# Designing a minibinder for an ImmA/IrrE family metallo-endopeptidase

The target is an ImmA/IrrE family metallo-endopeptidase from Actinomycetes.

Target sequence: MKRGFGSTARALAIEVRAEVGLTPHAVLDPLLIADEYGIDVYRLSDTDCDQAALRHFLVDRPDAFSGALIPLGDGVVILENDEHSPVRRKSTLCHELAHVLLEHPFTTRLVGDTGCRLTNRDLEEEAAFLSGELMIPREAALRLAWRDATDEMVSAKHQISVEAARWRMNASGARKIVERSRRKSRPER

Starting binder sequence: MRISPEEWREVADRFPESAADIRPEDLAALAQLSDADPESIATFLRALKSPGLIESLLRMARERR

Folding the sequences together gives this model.
């Protein structure tokens, strides 16, 4: 991750949330961001694509496809696998929106017989970082950590999976910051 | 996501129509698959080439506007 990206991404997440009327502590509805930026979200099951493909991704192998940015007209739309749970779909939307907000290009290379690198690892790390900040900004993660919120409490409050809550609280560093602050405040034995 | 040389060869061998005439936007969309097994790759490429997918998205976009 590039130097300074974290600070920029945290500020961007707060700014984007404010544009849709959300404080840093509010529960995010990513559809508010999609609407603000004119990005339609469509359900895979509502499309008229090939029926074998629909069965494959909605029934046989739902874990193979979560969501995608699809160029349409002069812009992009999000196609989401609506067989996934609401908490999983929220994480998917935040990730795809992060790519749009960071203006990540649609570039890949086919490497012939040696394989195909389809994504830029740095860009995926950036999208994951901003997605986390959009879902639960660092400021909000700190407040949750000061209140000793468990992963389960964070999951229930923000309507995300327990795994996503754990990941977000760890990635934000909030619990370590609170632990260090509490240690400094207590007398040593 | 990365597709291994073995996985790509299997897609090309078993599903030559899906592997034909791949556009840059098809590769970008493929990058968003969670699982790179050859059948899922081939099925996704076939769906992206289907006029029904794009036509239904355009129709739904017009209905929202």
């Amino acid at each position: 991750m590039k130097r300074g990206f974290g600070s920029t991404a945290r500020a961007l997440a707060i700014e984007v949330r404010a544009e849709v009327g959300l404080t840093p502590h509010a529960v995010l509805d990513p559809l508010l961001i999609a609407d603000e930026y004119g990005i339609d979200v469509y359900r895979l099951s509502d499309t008229d694509c090939d029926q074998a493909a629909l069965r494959h991704f909605l029934v046989d192998r739902p874990d193979a496809f979560s969501g995608a940015l699809i160029p349409l007209g002069d812009g992009v739309v999000i196609l989401e696998n609506d067989e996934h749970s609401p908490v999983r779909r929220k994480s998917t939307l935040c990730h795809e929106l992060a790519h749009v907000l960071l203006e990540h290009p649609f570039t890949t290379r086919l490497v012939g017989d040696t394989g195909c690198r389809l994504t830029n690892r740095d860009l995926e790390e950036e999208a994951a970082f901003l997605s986390g900040e959009l879902m639960i900004p660092r400021e909000a993660a700190l407040r949750l950590a000061w209140r000793d919120a468990t992963d389960e409490m964070v999951s229930a409050k923000h309507q995300i999976s327990v795994e996503a809550a754990r990941w977000r609280m760890n990635a934000s560093g909030a619990r370590k910051i609170v632990e260090r602050s509490r240690r400094k405040s207590r007398p040593e034995r | 996501m990365r597709i291994s040389p073995e996985e790509w060869r299997e897609v090309a061998d078993r599903f030559p129509e899906s592997a034909a005439d791949i556009r840059p936007e098809d590769l970008a969309a493929l990058a968003q698959l969670s699982d790179a097994d050859p059948e899922s790759i081939a099925t996704f490429l076939r769906a992206l080439k289907s006029p029904g997918l794009i036509e239904s998205l355009l129709r739904m976009a017009r209905e929202r506007r």

All structures and binding effects described here are computer predictions, not measurements.

## 1. Met1→Asn

The first variant carries Met1→Asn and ranks about level with the starting binder. That binder remains the template, the best design so far, on which each new variant is built. At the binder's N-terminus, Met1 hydrogen-bonds to target Thr119 through its backbone, whereas Asn1 only grazes target Thr119 and Glu124. This terminal contact seems to matter little.

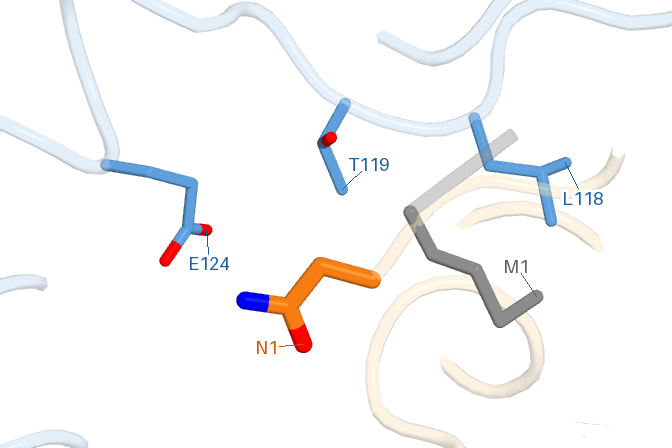
Met1→Asn near target Leu118, Thr119 and Glu124, with the old side chain in gray, the new one in orange and target residues in blue. In every panel, a dashed line is a polar contact in that particular model; a bond that most other predictions lack is treated as absent in the text.

## 2. Ser40→Asp

Ser40→Asp, in the binder's second helix, is predicted to boost binding. Serine touches and hydrogen-bonds to target His56. Aspartate keeps the hydrogen bond, meets target Ala64 and forms a salt bridge with target Arg61. A carboxylate that serves both histidine and arginine probably explains the gain. This variant becomes the template.

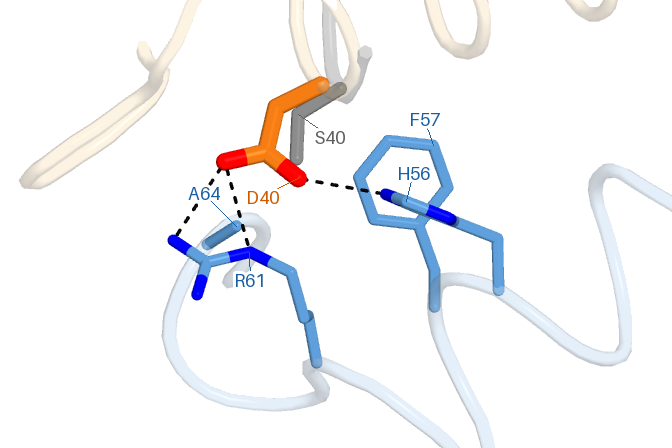
Ser40→Asp with target His56, Phe57, Arg61 and Ala64.

## 3. Pro24→Phe, Gln32→Asn and Asp40→Trp

Together, Pro24→Phe, Gln32→Asn and Asp40→Trp rank far worse, and the model cannot place the binder reliably. In the template, Pro24 has no consistent target contact, while Gln32, on the binder's strand, rests against target Ala68 and Glu96. Asparagine shortens that reach, and bulky tryptophan cannot reproduce the salt bridge from Asp40 to target Arg61. Either could contribute, but the effects cannot be separated. None of the three is kept.

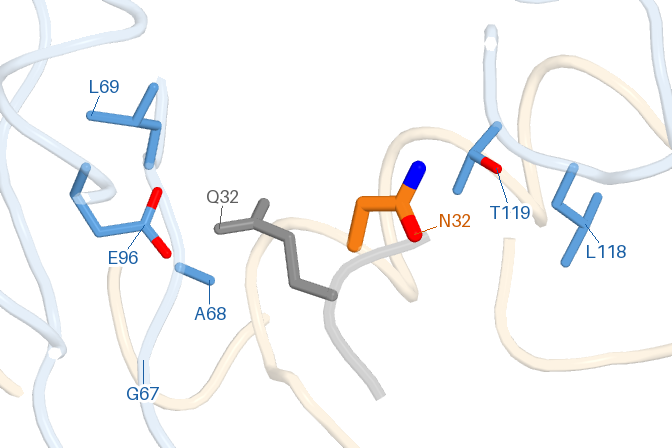
Gln32→Asn, laid onto the template's pose, with target Gly67, Ala68, Leu69, Glu96, Leu118 and Thr119.

## 4. Leu33→His

With Leu33→His, the binder comes out behind in the prediction. Leucine, on the strand, lies against target Phe65. Histidine only brushes target Arg109 and Asn120 in a shifted pose, which also loses the salt bridge from binder Arg46 to target Asp50. A polar ring is probably a poor partner for this hydrophobic spot, and Leu33 stays.

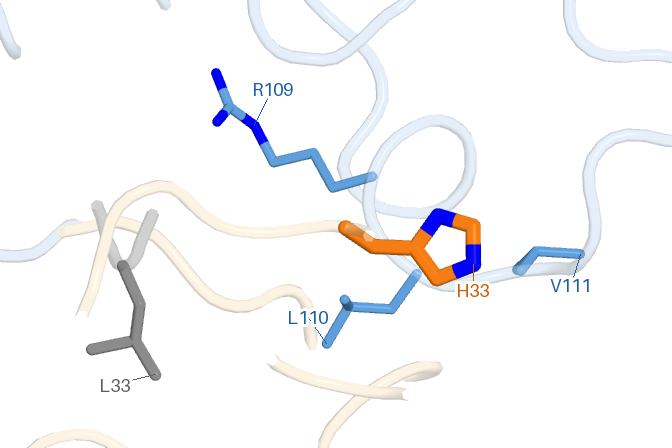
Leu33→His near target Arg109, Leu110 and Val111, with the old binder laid onto the new pose.

## 5. Thr43→Tyr

Thr43→Tyr ranks better and gives the next template. From the second helix, threonine contacts target Ala53, His56 and Phe57. Tyrosine retains these and extends to target Ala52, while the pose adjusts and binder Gln32 reaches target Leu69. The large ring plausibly covers more of a helix face made of small alanines and aromatic side chains.

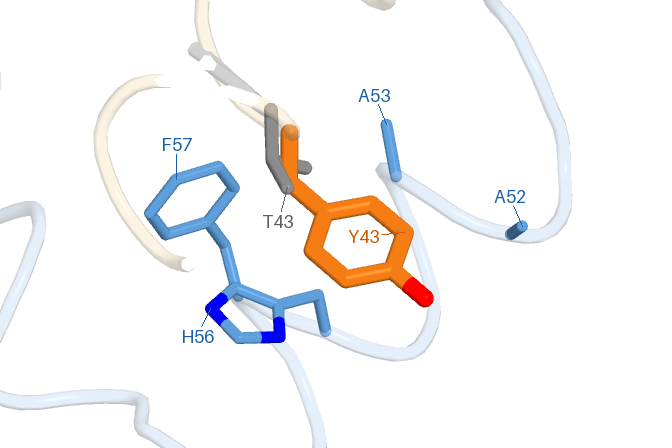
Thr43→Tyr with target Ala52, Ala53, His56 and Phe57.

## 6. Pro24→Leu, Arg46→Met and Leu53→Asp

Combining Pro24→Leu, Arg46→Met and Leu53→Asp is predicted to diminish binding sharply, leaving no trustworthy pose. In the current template, Pro24 touches target Thr108, Arg46 pairs with target Asp50, and Leu53 nestles among target Thr47, Cys49 and Leu79. Methionine removes a favorable charge, and aspartate puts a negative one into a hydrophobic contact near acidic target residues. Both are plausible causes, though neither is isolated. The template is unchanged.

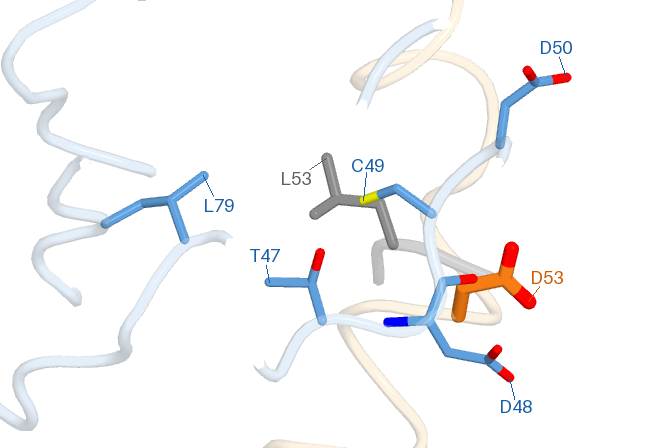
Leu53→Asp with target Thr47, Asp48, Cys49, Asp50 and Leu79.

## 7. Leu53→Gln

Leu53→Gln alone ranks far worse, again without a dependable placement of the binder. Glutamine is uncharged, so repulsion is not needed to upset this position in the third helix. The likely problem is losing leucine's nonpolar contact with target Thr47, Cys49 and Leu79. Leucine is retained.

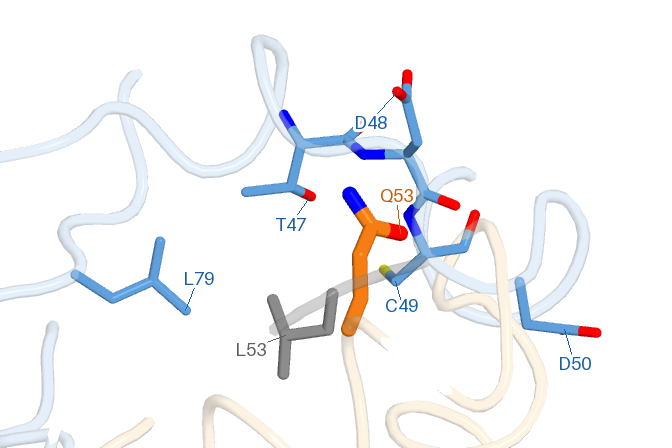
Leu53→Gln, laid onto the template's pose, with target Thr47, Asp48, Cys49, Asp50 and Leu79.

## 8. Leu27→Phe and Met60→Gln

The pair Leu27→Phe and Met60→Gln comes out behind in the prediction and is dropped. In a binder loop, Phe27 reaches target Leu110, where leucine has no lasting contact. In the third helix, Met60 spans target Tyr42, Asp46 and Thr47, and glutamine lets go of Thr47. Poorer packing there may outweigh the new contact, but either replacement could be responsible.

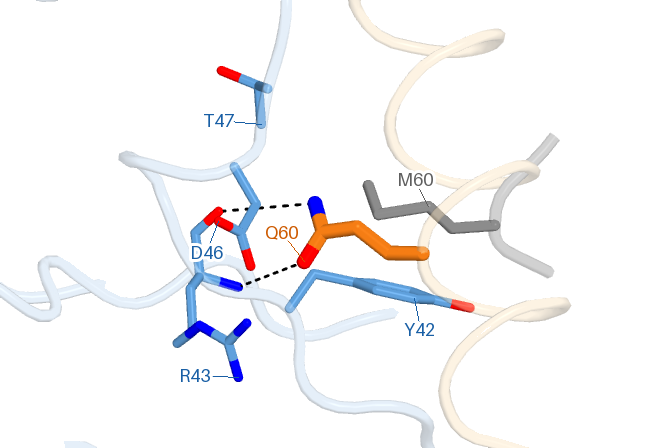
Met60→Gln with target Tyr42, Arg43, Asp46 and Thr47.

## 9. Met60→Leu

For Met60→Leu, the prediction is a large drop in binding. The pose shifts, and leucine leaves target Tyr42, Asp46 and Thr47 for a glancing contact with target Thr107. Hydrophobicity alone appears insufficient. Given the glutamine variant as well, the site may prefer a side chain that is both nonpolar and unbranched. Met60 stays.

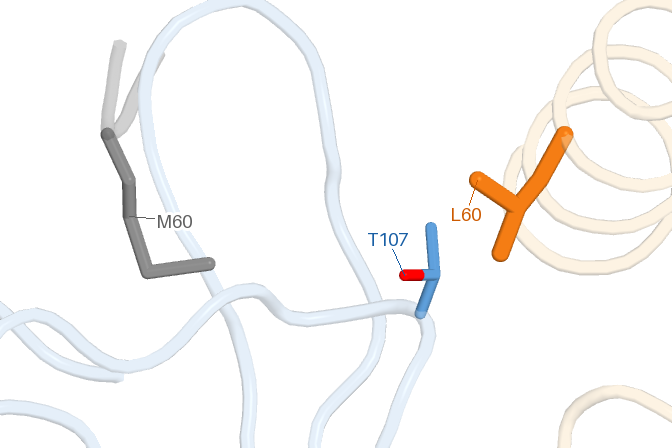
Met60→Leu near target Thr107, with the old binder laid onto the new pose.

## 10. Leu33→Trp and Ser50→Asn

Leu33→Trp with Ser50→Asn ranks worse, so the template stands. Binder position 50 makes no persistent target contact as either residue. Tryptophan gives up leucine's contact with target Phe65 and only skims target Asn120 in an altered pose. The indole may be too large, although an indirect effect of Asn50 cannot be excluded.

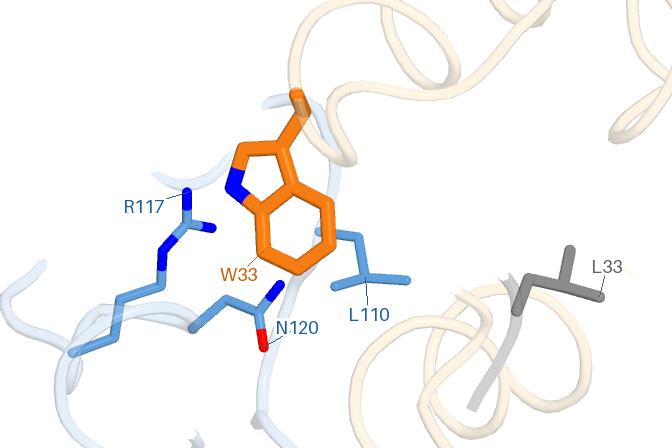
Leu33→Trp near target Leu110, Arg117 and Asn120, with the old binder laid onto the new pose.

## 11. Pro5→Ala, Leu33→Phe and Leu45→Glu

The variant with Pro5→Ala, Leu33→Phe and Leu45→Glu comes out ahead in the prediction and becomes the template. Phe33 keeps target Phe65 and adds target Phe57 and Cys116, suggesting that a medium-sized nonpolar ring fits where histidine and tryptophan do not. Pro5 and Leu45 have no stable target contacts. Ala5, in the first helix, now meets target Glu36 and Tyr37, while Glu45 only grazes target Val111, Asp113 and Cys116.

The pose also shifts, bringing binder Arg2 to target Leu12 and binder Ile3 to target Glu103, while binder Gln32 leaves target Ala68 and Leu69. No single replacement can take the credit.

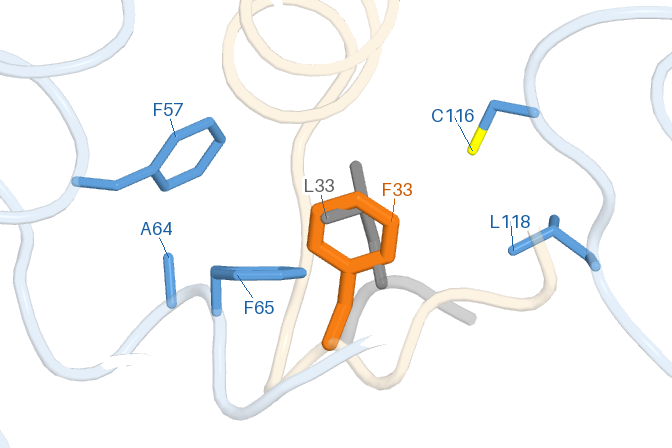
Leu33→Phe with target Phe57, Ala64, Phe65, Cys116 and Leu118.

## 12. Phe15→Met, Leu30→Tyr and Leu53→Phe

Phe15→Met, Leu30→Tyr and Leu53→Phe together leave the ranking essentially unchanged and are not adopted. Met15 keeps target Leu72 but loses target Val77. On the strand, Tyr30 reaches further than leucine, into the target loop from His104 to Phe106. Phe53 holds target Thr47 and Cys49 and adds target Ile70 and Leu79. Gains and losses may cancel, but in this combination position 53 tolerates a larger hydrophobic residue.

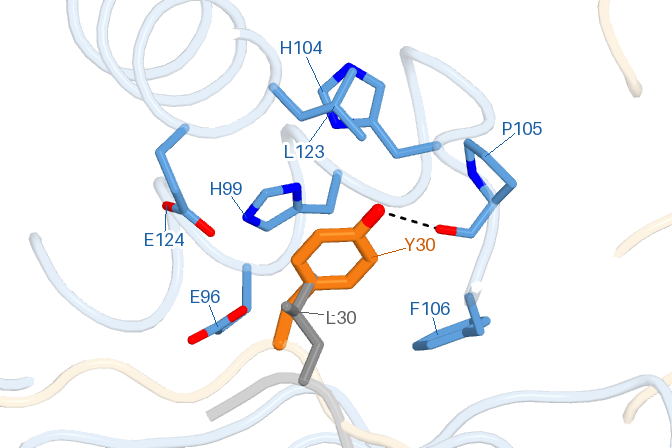
Leu30→Tyr with target Glu96, His99, His104, Pro105, Phe106, Leu123 and Glu124.

## 13. Arg59→Lys

Arg59→Lys, in the third helix, makes no clear difference to predicted binding. Arginine forms a salt bridge with target Asp48, while lysine finds no regular partner. That bridge appears dispensable, at least when the positive charge remains. The template keeps arginine.

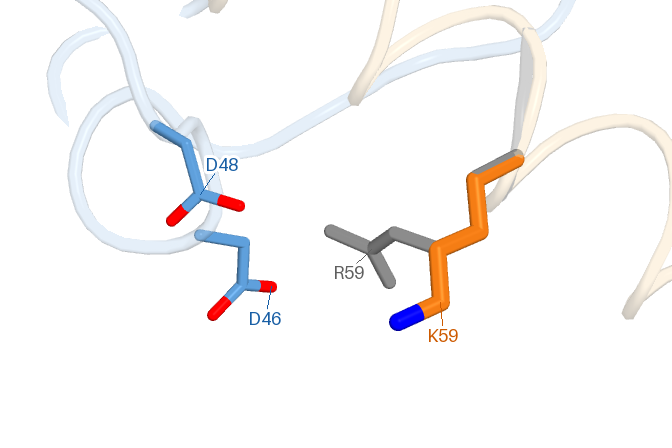
Arg59→Lys with target Asp46 and Asp48.

## 14. Leu30→Tyr

On its own, Leu30→Tyr ranks level with the template and is not kept. Both residues pair backbone to backbone with target Leu69 and touch target His99 and Phe106. Tyrosine trades target Thr119 for His104, Pro105 and Leu123, and hydrogen-bonds to the Pro105 backbone. Elsewhere, binder Arg14 exchanges its salt bridge with target Asp74 for a backbone hydrogen bond. A richer set of local contacts does not guarantee a better prediction.

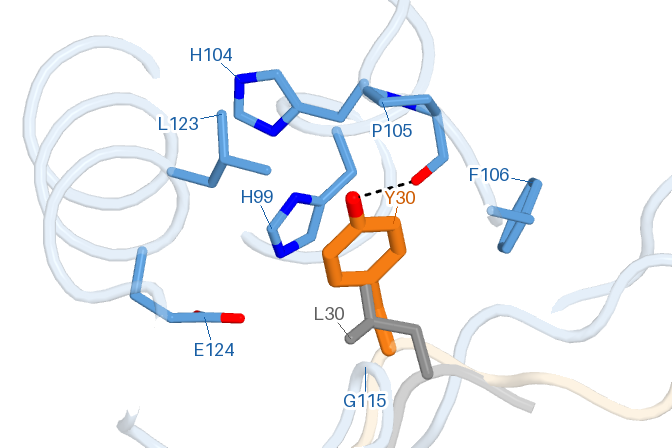
Leu30→Tyr with target His99, His104, Pro105, Phe106, Gly115, Leu123 and Glu124.

## 15. Val11→Leu and Leu30→Tyr

Pairing Val11→Leu with Leu30→Tyr is predicted to boost binding, and both enter the template. Tyr30 makes the same contacts as in the previous variant. In the first helix, Leu11 keeps valine's contact with target Asp74 and adds a backbone hydrogen bond with target Gly75, perhaps because the longer side chain seats the helix differently. Since Tyr30 alone is neutral, Leu11 makes the difference, though it may need the tyrosine to do so.

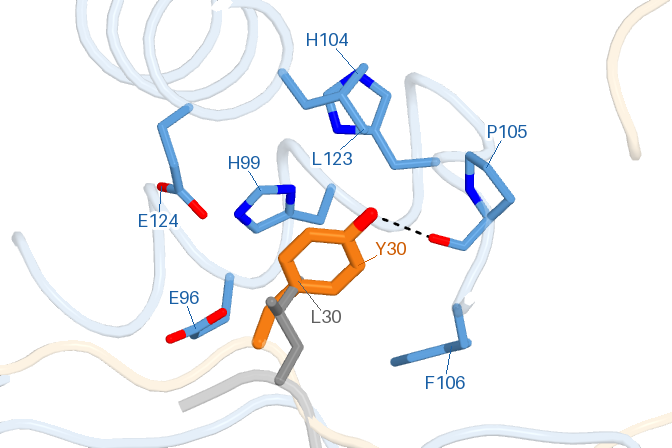
Leu30→Tyr with target Glu96, His99, His104, Pro105, Phe106, Leu123 and Glu124.

## 16. Glu39→Lys

The charge reversal Glu39→Lys comes out about even in the prediction. Glutamate, in the second helix, leans against target His56, and lysine has no sustained target contact. Binder Asp40 and Tyr43 also engage that histidine, which may make Glu39 redundant. The template stays as it is.

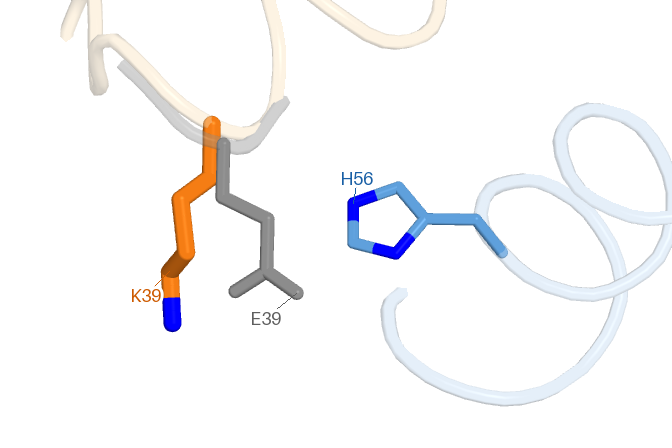
Glu39→Lys with target His56.

## 17. Arg46→Trp

Arg46→Trp ranks far worse and is discarded. Arginine, in the second helix, forms a salt bridge with target Asp50, which tryptophan scarcely reaches. Losing that charge pair is a likely cause, consistent with the earlier variant containing Met46. Binder Arg2 also loses its contact with target Leu12 and its salt bridges to target Glu15 and Glu19, so the cost may not be purely local.

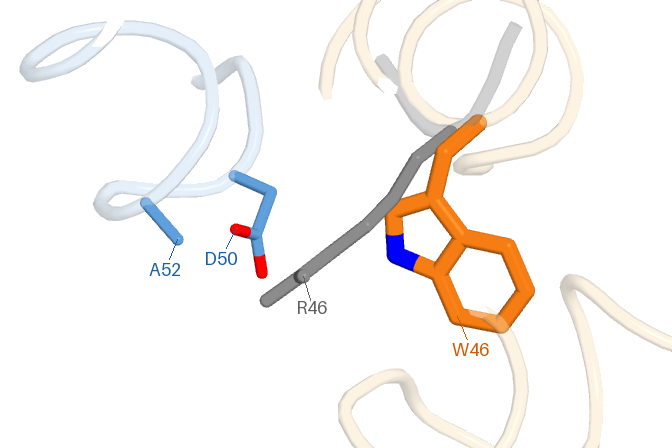
Arg46→Trp with target Asp50 and Ala52.

## What the predictions favor

The best design overall is variant 15, which ranks far better than the start and has a confidently predicted interface. It carries Pro5→Ala, Val11→Leu, Leu30→Tyr, Leu33→Phe, Ser40→Asp, Thr43→Tyr and Leu45→Glu.

Final binder sequence: MRISAEEWRELADRFPESAADIRPEDLAAYAQFSDADPEDIAYFERALKSPGLIESLLRMARERR

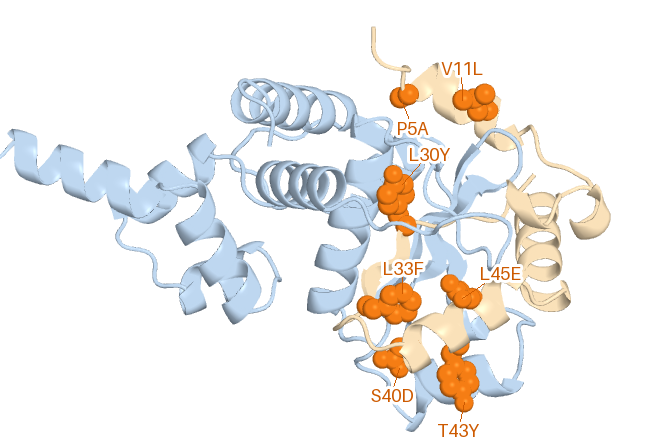
The final complex, with the target in pale blue, the binder in pale orange and side chains that differ from the start as orange spheres.

The clearest preferences lie in the binder's second and third helices. The predictions favor aspartate at position 40 for target His56 and Arg61, tyrosine at 43 across target Ala52, Ala53, His56 and Phe57, and arginine at 46 opposite target Asp50. They also favor a hydrophobic residue at 53, against target Thr47, Cys49 and Leu79, and methionine at 60, beside target Tyr42.

The binder's strand pairs with the target backbone at Ser66, Gly67 and Leu69, and position 33 appears to need a medium-sized nonpolar side chain for target Phe57 and Phe65. Phe33, Ala5 and Glu45 are supported only as a group, and Leu11, near target Asp74 and Gly75, only alongside Tyr30.

Binder positions 1, 39 and 59 tolerate the replacements tried. The predictions argue against polar residues at 53, leucine at 60, tryptophan in place of Arg46 and histidine at 33, and, less certainly, against tryptophan at 33 or 40 and glutamine at 60.